Scientist: The target is a SET domain-containing protein from Bacteroidota.

Target sequence: MPSSKRLFVKTSSLPNAGKGLFTKVAIAKKEIVTEYTGDLLTWKEVEDDADNGYIFHINDEAVIDASRHPKSFGRYANDAAGLQRVKGIRNNAEYIEEGTRVYLVAKTDIPAGSEIFVSYGPQYWKQVRENIRFDREAAKEKSGR

Starting minibinder: NRLLDLFLKLLASILDNMEEAKEPAGFPLLTKFFFEVARRFRRELRESGISDEEKAAFRERLKGLQARLREIHAEYRKKREAARAASAGQ

The predicted pose of the binder on its target:
Amino acid sequence: MPSSKRLFVKTSSLPNAGKGLFTKVAIAKKEIVTEYTGDLLTWKEVEDDADNGYIFHINDEAVIDASRHPKSFGRYANDAAGLQRVKGIRNNAEYIEEGTRVYLVAKTDIPAGSEIFVSYGPQYWKQVRENIRFDREAAKEKSGR
Amino acid sequence: NRLLDLFLKLLASILDNMEEAKEPAGFPLLTKFFFEVARRFRRELRESGISDEEKAAFRERLKGLQARLREIHAEYRKKREAARAASAGQ
Repeated sequence: MPSSKRLFVKTSSLPNAGKGLFTKVAIAKKEIVTEYTGDLLTWKEVEDDADNGYIFHINDEAVIDASRHPKSFGRYANDAAGLQRVKGIRNNAEYIEEGTRVYLVAKTDIPAGSEIFVSYGPQYWKQVRENIRFDREAAKEKSGR
Repeated sequence: NRLLDLFLKLLASILDNMEEAKEPAGFPLLTKFFFEVARRFRRELRESGISDEEKAAFRERLKGLQARLREIHAEYRKKREAARAASAGQ
């Protein structure tokens, strides 16, 4: 069954998280939710692409670039353990890498209509906070010129 | 230039967090941060008005950070390949 018949995108249940990934059908534990699809490129081909926000690393020779694939559902999965936690919302999926392919896989049974969440890890969120601090400091430097 | 130095320090911070990252999803997202911050740095460098000699020096510092990024990715892959082999029961 194509992903578009099983999945849809709408406003996330997390406040200020933008769009989220949702399932139309129940998904069993260990079942593949979707493949993270995009152009398969070499590391060198994307190294200087400063504007690309949708690169998923596979190995030192290959990445998946989803920037030109708006129907790649994997890029919409949020992290329930982000900056703002919501009671009762928990991560229910994980990324599994297999060769040059990347899959989003259910960690638990996911009822129909549910939002799909995946952990990004504490280092990602630590860096988000550092980026916010940097933006404030950079703004001061530009103002103080 | 202080702003350009701040950018390079942020890039180094991203690399430090990548070396500590354990979740599969966190590593590529931190890589994305690196590319995004590097893009902003290149724009700021281009618009800075500093001498071509100074710009070249900043570009060399960025190249060093990019080389470190590649080394971190290589080490991450070795760990992932070793873990996959162990799970396969070999």

Colleague: All structures and outcomes here are a model's predictions, plausible but untested by experiment.

Scientist: What does Arg80Asn, in the binder's third helix, do?

Colleague: The mutant ranks about level with the starting design, which stays in place. Arg80 lies against the target's Glu97 and forms a salt bridge with it. The shorter, neutral asparagine instead hydrogen-bonds to the backbone of target Ile58, so one polar interaction may compensate for the other.

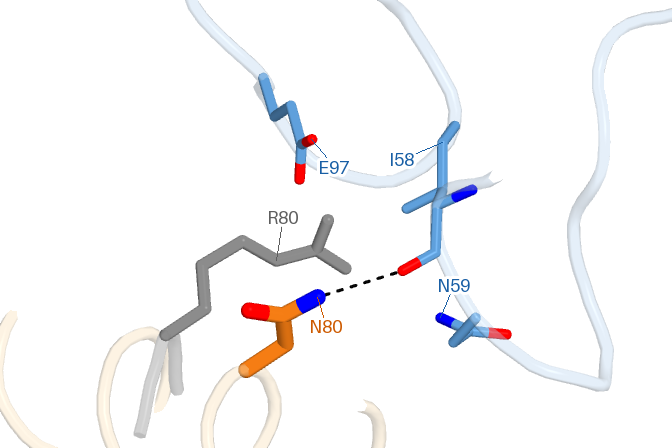
Arg80Asn, with the old side chain in gray, the new one in orange, and target Ile58, Asn59 and Glu97 in blue. In every panel, a dashed line is a polar contact in that particular model; the text counts only contacts that most of the models share.

Scientist: And Ser13Gln, in the first helix?

Colleague: Predicted binding is essentially unchanged, so serine stays. It hydrogen-bonds to target Gln127 and Glu130, whereas glutamine only grazes them. Those bonds appear to contribute little here.

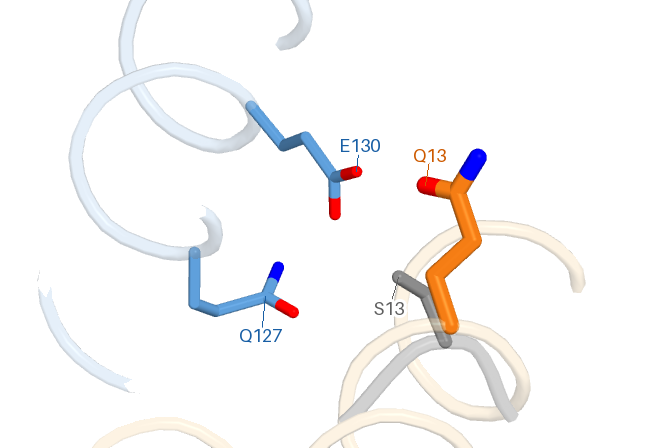
Ser13Gln beside target Gln127 and Glu130.

Scientist: What about Ile14Gln, next door?

Colleague: It ranks much the same and is not kept. Like isoleucine, glutamine rests against target Gln127. The backbone hydrogen bond to that residue disappears while a bond to target Asn131 forms, which may be an even exchange.

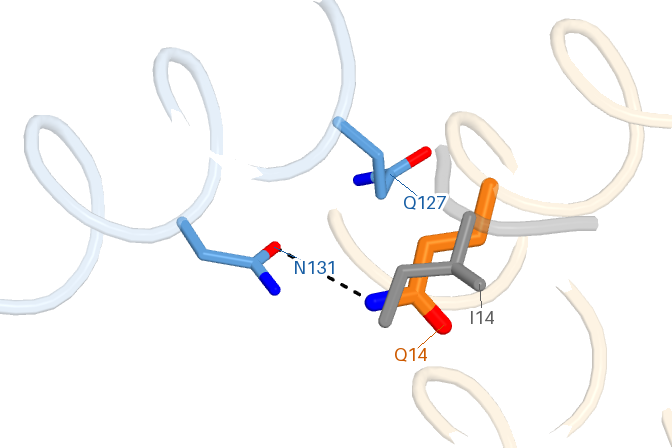
Ile14Gln with target Gln127 and Asn131.

Scientist: How does Pro28Gln fare, early in the second helix?

Colleague: It is a better predicted binder and becomes the best design so far. Proline contacts target Phe56, and glutamine reaches Ile55 as well. Nearby, binder Glu23 gains contact with target Ser119, and binder Pro24 with target Phe56. A longer side chain and a backbone freed from proline's ring may let this segment settle more closely.

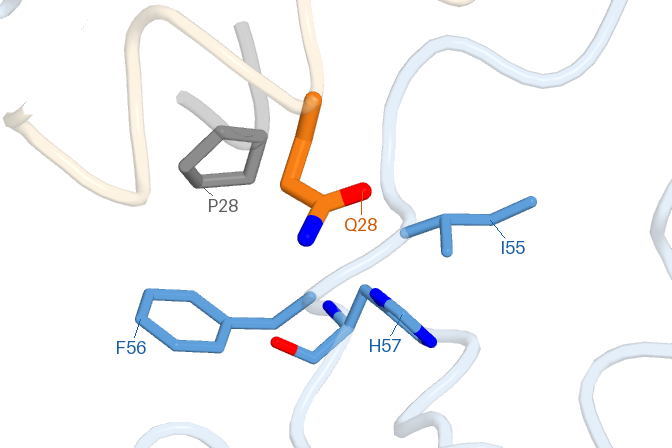
Pro28Gln near target Ile55, Phe56 and His57.

Scientist: With Gln28 in place, what does Ser13Arg do?

Colleague: The ranking hardly moves, and serine remains. Arginine gives up the hydrogen bond to target Gln127 and leans on Glu130, without forming a salt bridge despite their opposite charges. Together with the glutamine mutant, this suggests a tolerant position.

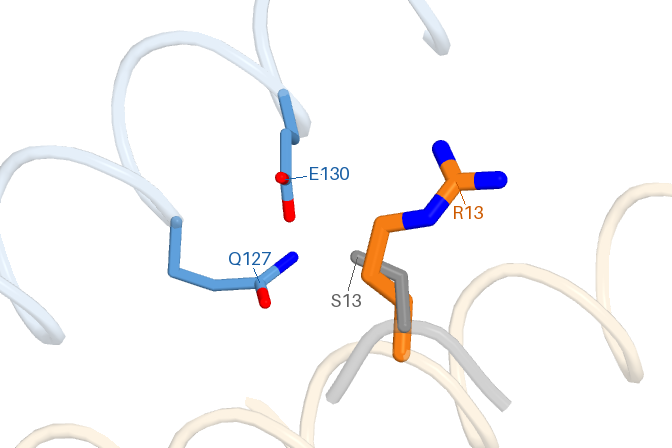
Ser13Arg beside target Gln127 and Glu130.

Scientist: What about reversing a charge in the second helix with Glu36Arg?

Colleague: This mutant is neither a better nor a poorer predicted binder, so it is set aside. Glutamate only brushes target Ala50, and arginine only brushes Ala50 and Asp51. Neither side chain is firmly engaged in this design.

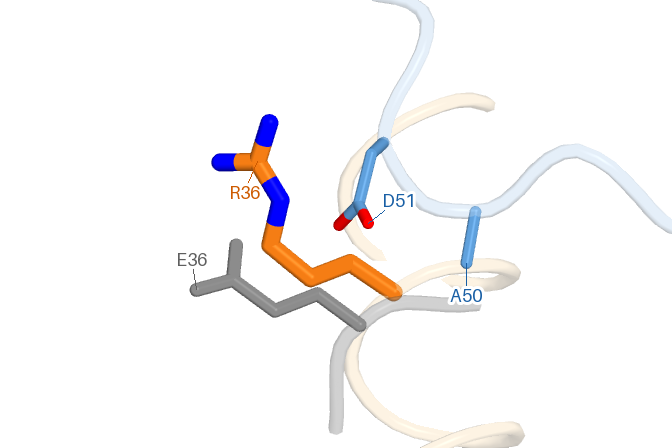
Glu36Arg near target Ala50 and Asp51.

Scientist: And the same reversal in the first helix, Glu20Arg?

Colleague: It ties roughly with the best design so far, which keeps glutamate. Both side chains lie against target Gln123. Arginine also brings its positive charge near target Lys126, but any repulsion seems too weak to matter.

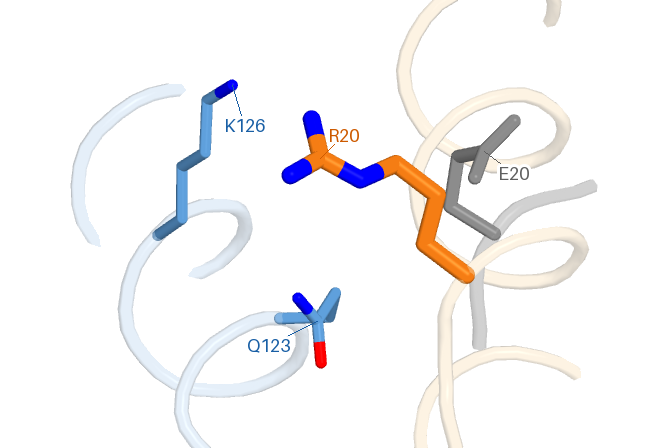
Glu20Arg with target Gln123 and Lys126.

Scientist: Back in the third helix, how does Arg80Gln compare?

Colleague: It makes no clear difference to the ranking, and arginine stays. The salt bridge to target Glu97 dwindles to a glancing contact, while binder Arg84 comes to rest on that glutamate. Both neutral replacements at position 80 suggest that the bridge is dispensable.

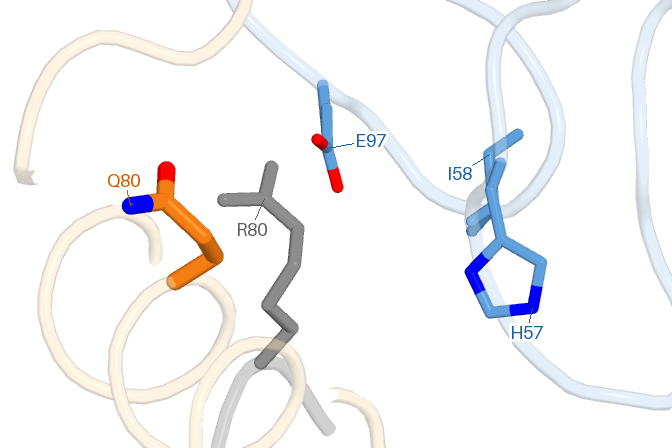
Arg80Gln with target His57, Ile58 and Glu97.

Scientist: What happens with Phe35Ile, midway along the second helix?

Colleague: The complex is predicted to be about as stable, and the change is dropped. The aromatic ring contacts target Trp43, Glu47 and Ala50, while the smaller isoleucine retains only Ala50. Binder Gln28 also loses touch with target Ile55. The contacts do not explain why this costs so little.

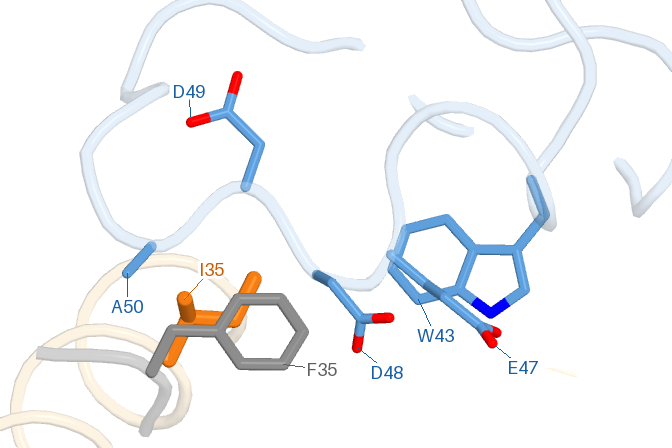
Phe35Ile near target Trp43, Glu47 and Ala50.

Scientist: And Glu44Arg, farther along that helix?

Colleague: The rank holds steady, so glutamate is retained. Its salt bridge to target Lys142 vanishes in the mutant, and arginine finds no lasting partner. That bridge probably adds little, as is common when water competes for charged groups.

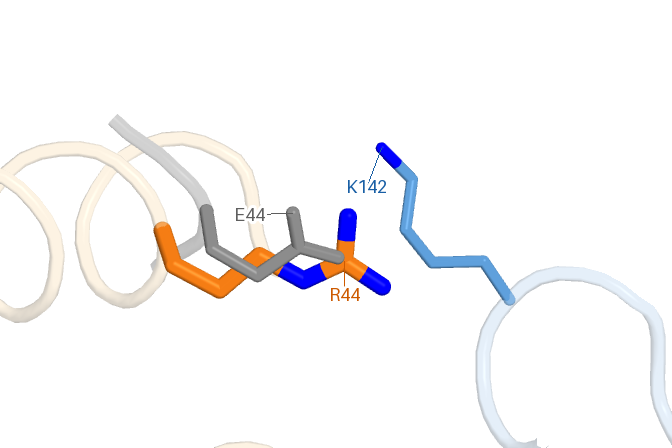
Glu44Arg with target Lys142.

Scientist: What does Leu10His do in the first helix?

Colleague: It ranks higher, and His10 joins Gln28 in the best design so far. Leucine sits against target Glu130 and Phe134. Histidine keeps the Phe134 contact and hydrogen-bonds to target Asn131, so its polar ring may suit a spot bordered by an aromatic group and an amide. Binder Lys9 and Ser13 also gain contact with Phe134, although binder Phe7 loses it.

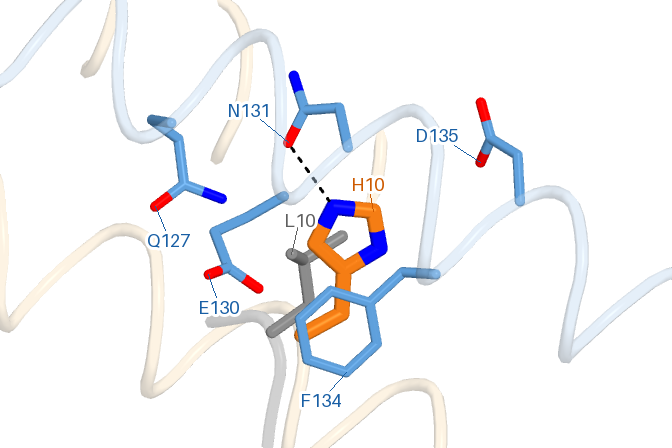
Leu10His among target Glu130, Asn131 and Phe134.

Scientist: How does Glu36Arg behave on this background?

Colleague: Here it is predicted to stabilize the complex, and it is carried forward. Glutamate has no persistent target contact, whereas arginine lies against target Asp51. A positive charge plausibly suits that acidic loop, even without a salt bridge. Only His10 distinguishes this from the earlier Glu36Arg mutant, so the benefit seems to depend on context, though the contacts do not show how.

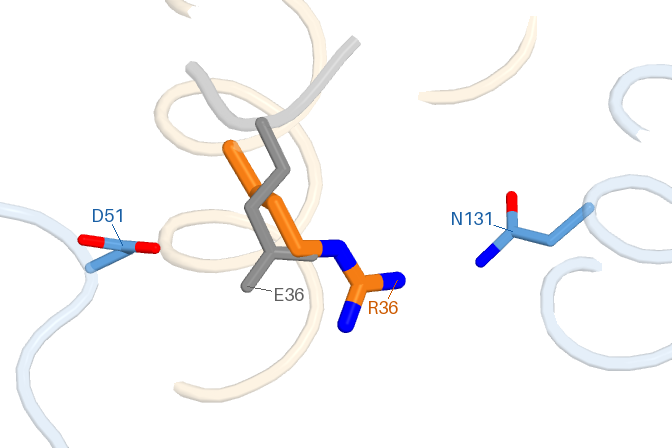
Glu36Arg with target Asp51 and Asn131.

Scientist: What about Gln28Tyr, in the second helix?

Colleague: That gives a poorer predicted binder, so glutamine stays. Both residues contact target Phe56 and His57 and hydrogen-bond to the His57 backbone. The differences lie around them: binder Pro24 and Thr31 switch partners, and binder Lys32 loses its bond to the backbone of target Ile55. The bulky ring may be unsettling its neighbors.

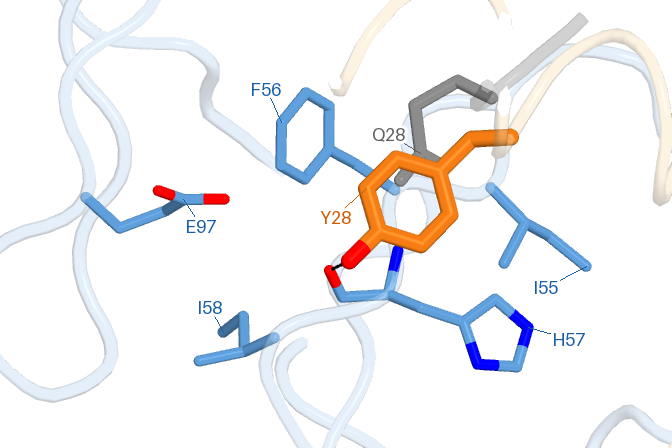
Gln28Tyr beside target Ile55, Phe56 and His57.

Scientist: And Arg39Gly, in the same helix?

Colleague: The mutant ranks lower and is discarded. Arg39 forms a salt bridge with target Asp51, and glycine has no side chain to replace it. Glycine also tends to weaken helices, so lost charge pairing and added flexibility could both contribute.

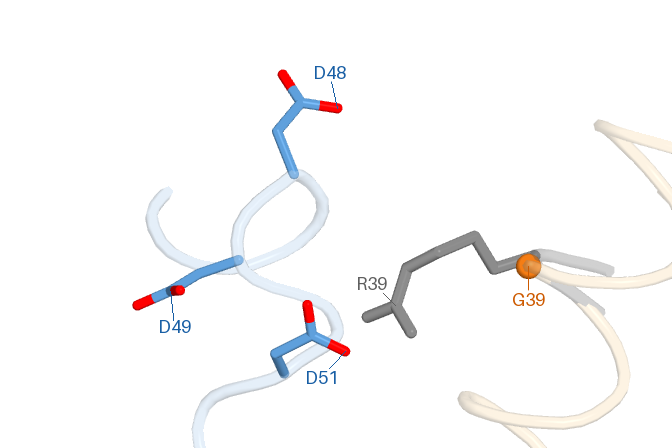
Arg39Gly near target Asp48, Asp49 and Asp51.

Scientist: How does Arg77Leu fare in the third helix?

Colleague: It is predicted to destabilize the complex, so arginine remains. Arg77 rests on target Asn59 and hydrogen-bonds to the backbones of target Ile58 and Gly99. Leucine touches Ile58 and Asn59, but its side chain cannot donate hydrogen bonds. Nonpolar contact seems an inadequate substitute here.

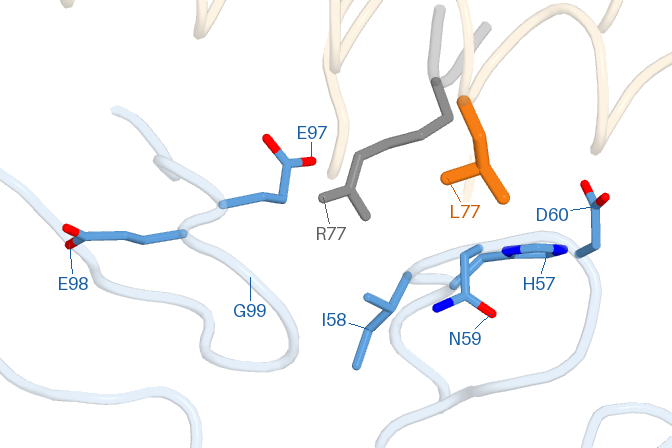
Arg77Leu among target Ile58, Asn59 and Gly99.

Scientist: What does Leu30Glu do in the second helix?

Colleague: It ranks far lower and is not kept. Leucine nestles against target Tyr124 and Gln127, while glutamate merely skims Tyr120, Gly121, Gln123 and Tyr124. The likely cause is lost hydrophobic packing, together with the cost of stripping water from a charge beside this aromatic surface.

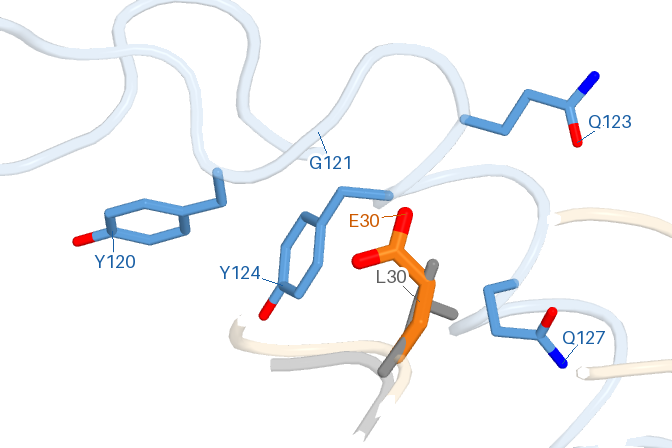
Leu30Glu near target Tyr120, Gln123, Tyr124 and Gln127.

Scientist: And Lys32Leu, just along the helix?

Colleague: This is a poorer predicted binder, and lysine stays. Lys32 runs along target Asp51, Asn52 and Gly53 and hydrogen-bonds to the backbone of Ile55. Leucine only rests against Ile55. This acidic loop appears to prefer a long side chain with a positive, hydrogen-bonding tip.

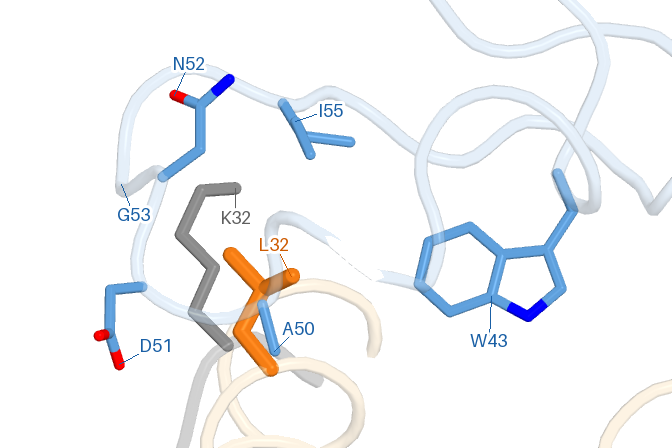
Lys32Leu with target Asp51, Asn52, Gly53 and Ile55.

Scientist: What about Arg77Lys, in the third helix?

Colleague: It ranks on a par with the best design so far, which keeps arginine. Lysine loses the bond to target Ile58 but preserves the Asn59 contact and the bond to the Gly99 backbone. Binder Arg36 also gains a salt bridge to target Asp51. Set against leucine, this suggests that a positively charged hydrogen-bond donor is what suits position 77.

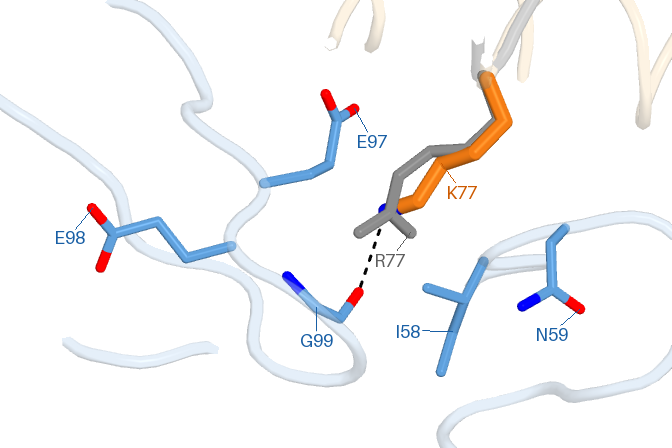
Arg77Lys among target Ile58, Asn59 and Gly99.

Scientist: Which design is best overall?

Colleague: The one carrying Pro28Gln, Leu10His and Glu36Arg. It ranks far higher than the start, and its interface is predicted with confidence.

Final sequence: NRLLDLFLKHLASILDNMEEAKEPAGFQLLTKFFFRVARRFRRELRESGISDEEKAAFRERLKGLQARLREIHAEYRKKREAARAASAGQ

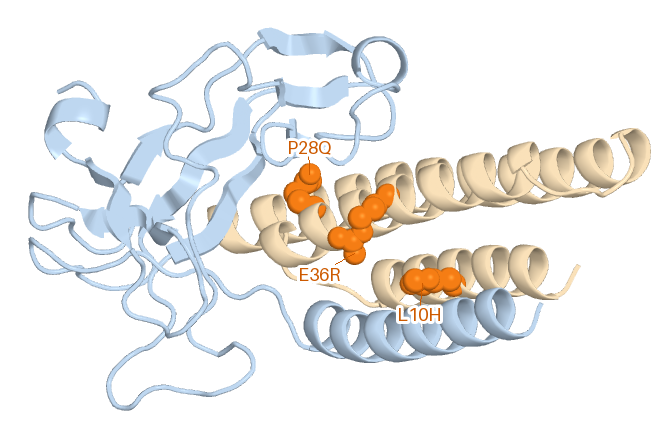
The final complex, with the target in pale blue, the binder in pale orange, and the side chains from Leu10His, Pro28Gln and Glu36Arg as orange spheres.

Scientist: So what does this target want from a binder?

Colleague: The predictions favor a second helix that combines hydrophobic packing with positive charge. Binder Leu30 meets target Tyr124 and Gln127, and an acidic residue there is the most damaging change tried. Binder Leu29 and Phe33 share that patch, though no mutant tests them. At the loop around target Asp51, the predictions favor long, basic side chains at binder positions 32, 36 and 39, with the gain from Arg36 appearing only alongside His10.

Elsewhere, they favor polar groups that both pack and hydrogen-bond: binder His10 against target Asn131 and Phe134, binder Gln28 along target Phe56 and His57, and arginine or lysine at binder position 77 reaching the target backbone at Gly99. Binder positions 13, 14, 20, 35, 44 and 80 tolerate the changes tried, so a modelled contact, even a salt bridge, need not be important. For predicted binding, the things to avoid in the binder are a negative charge at 30, proline or tyrosine at 28, glycine at 39, and leucine in place of the charged donors at 32 and 77.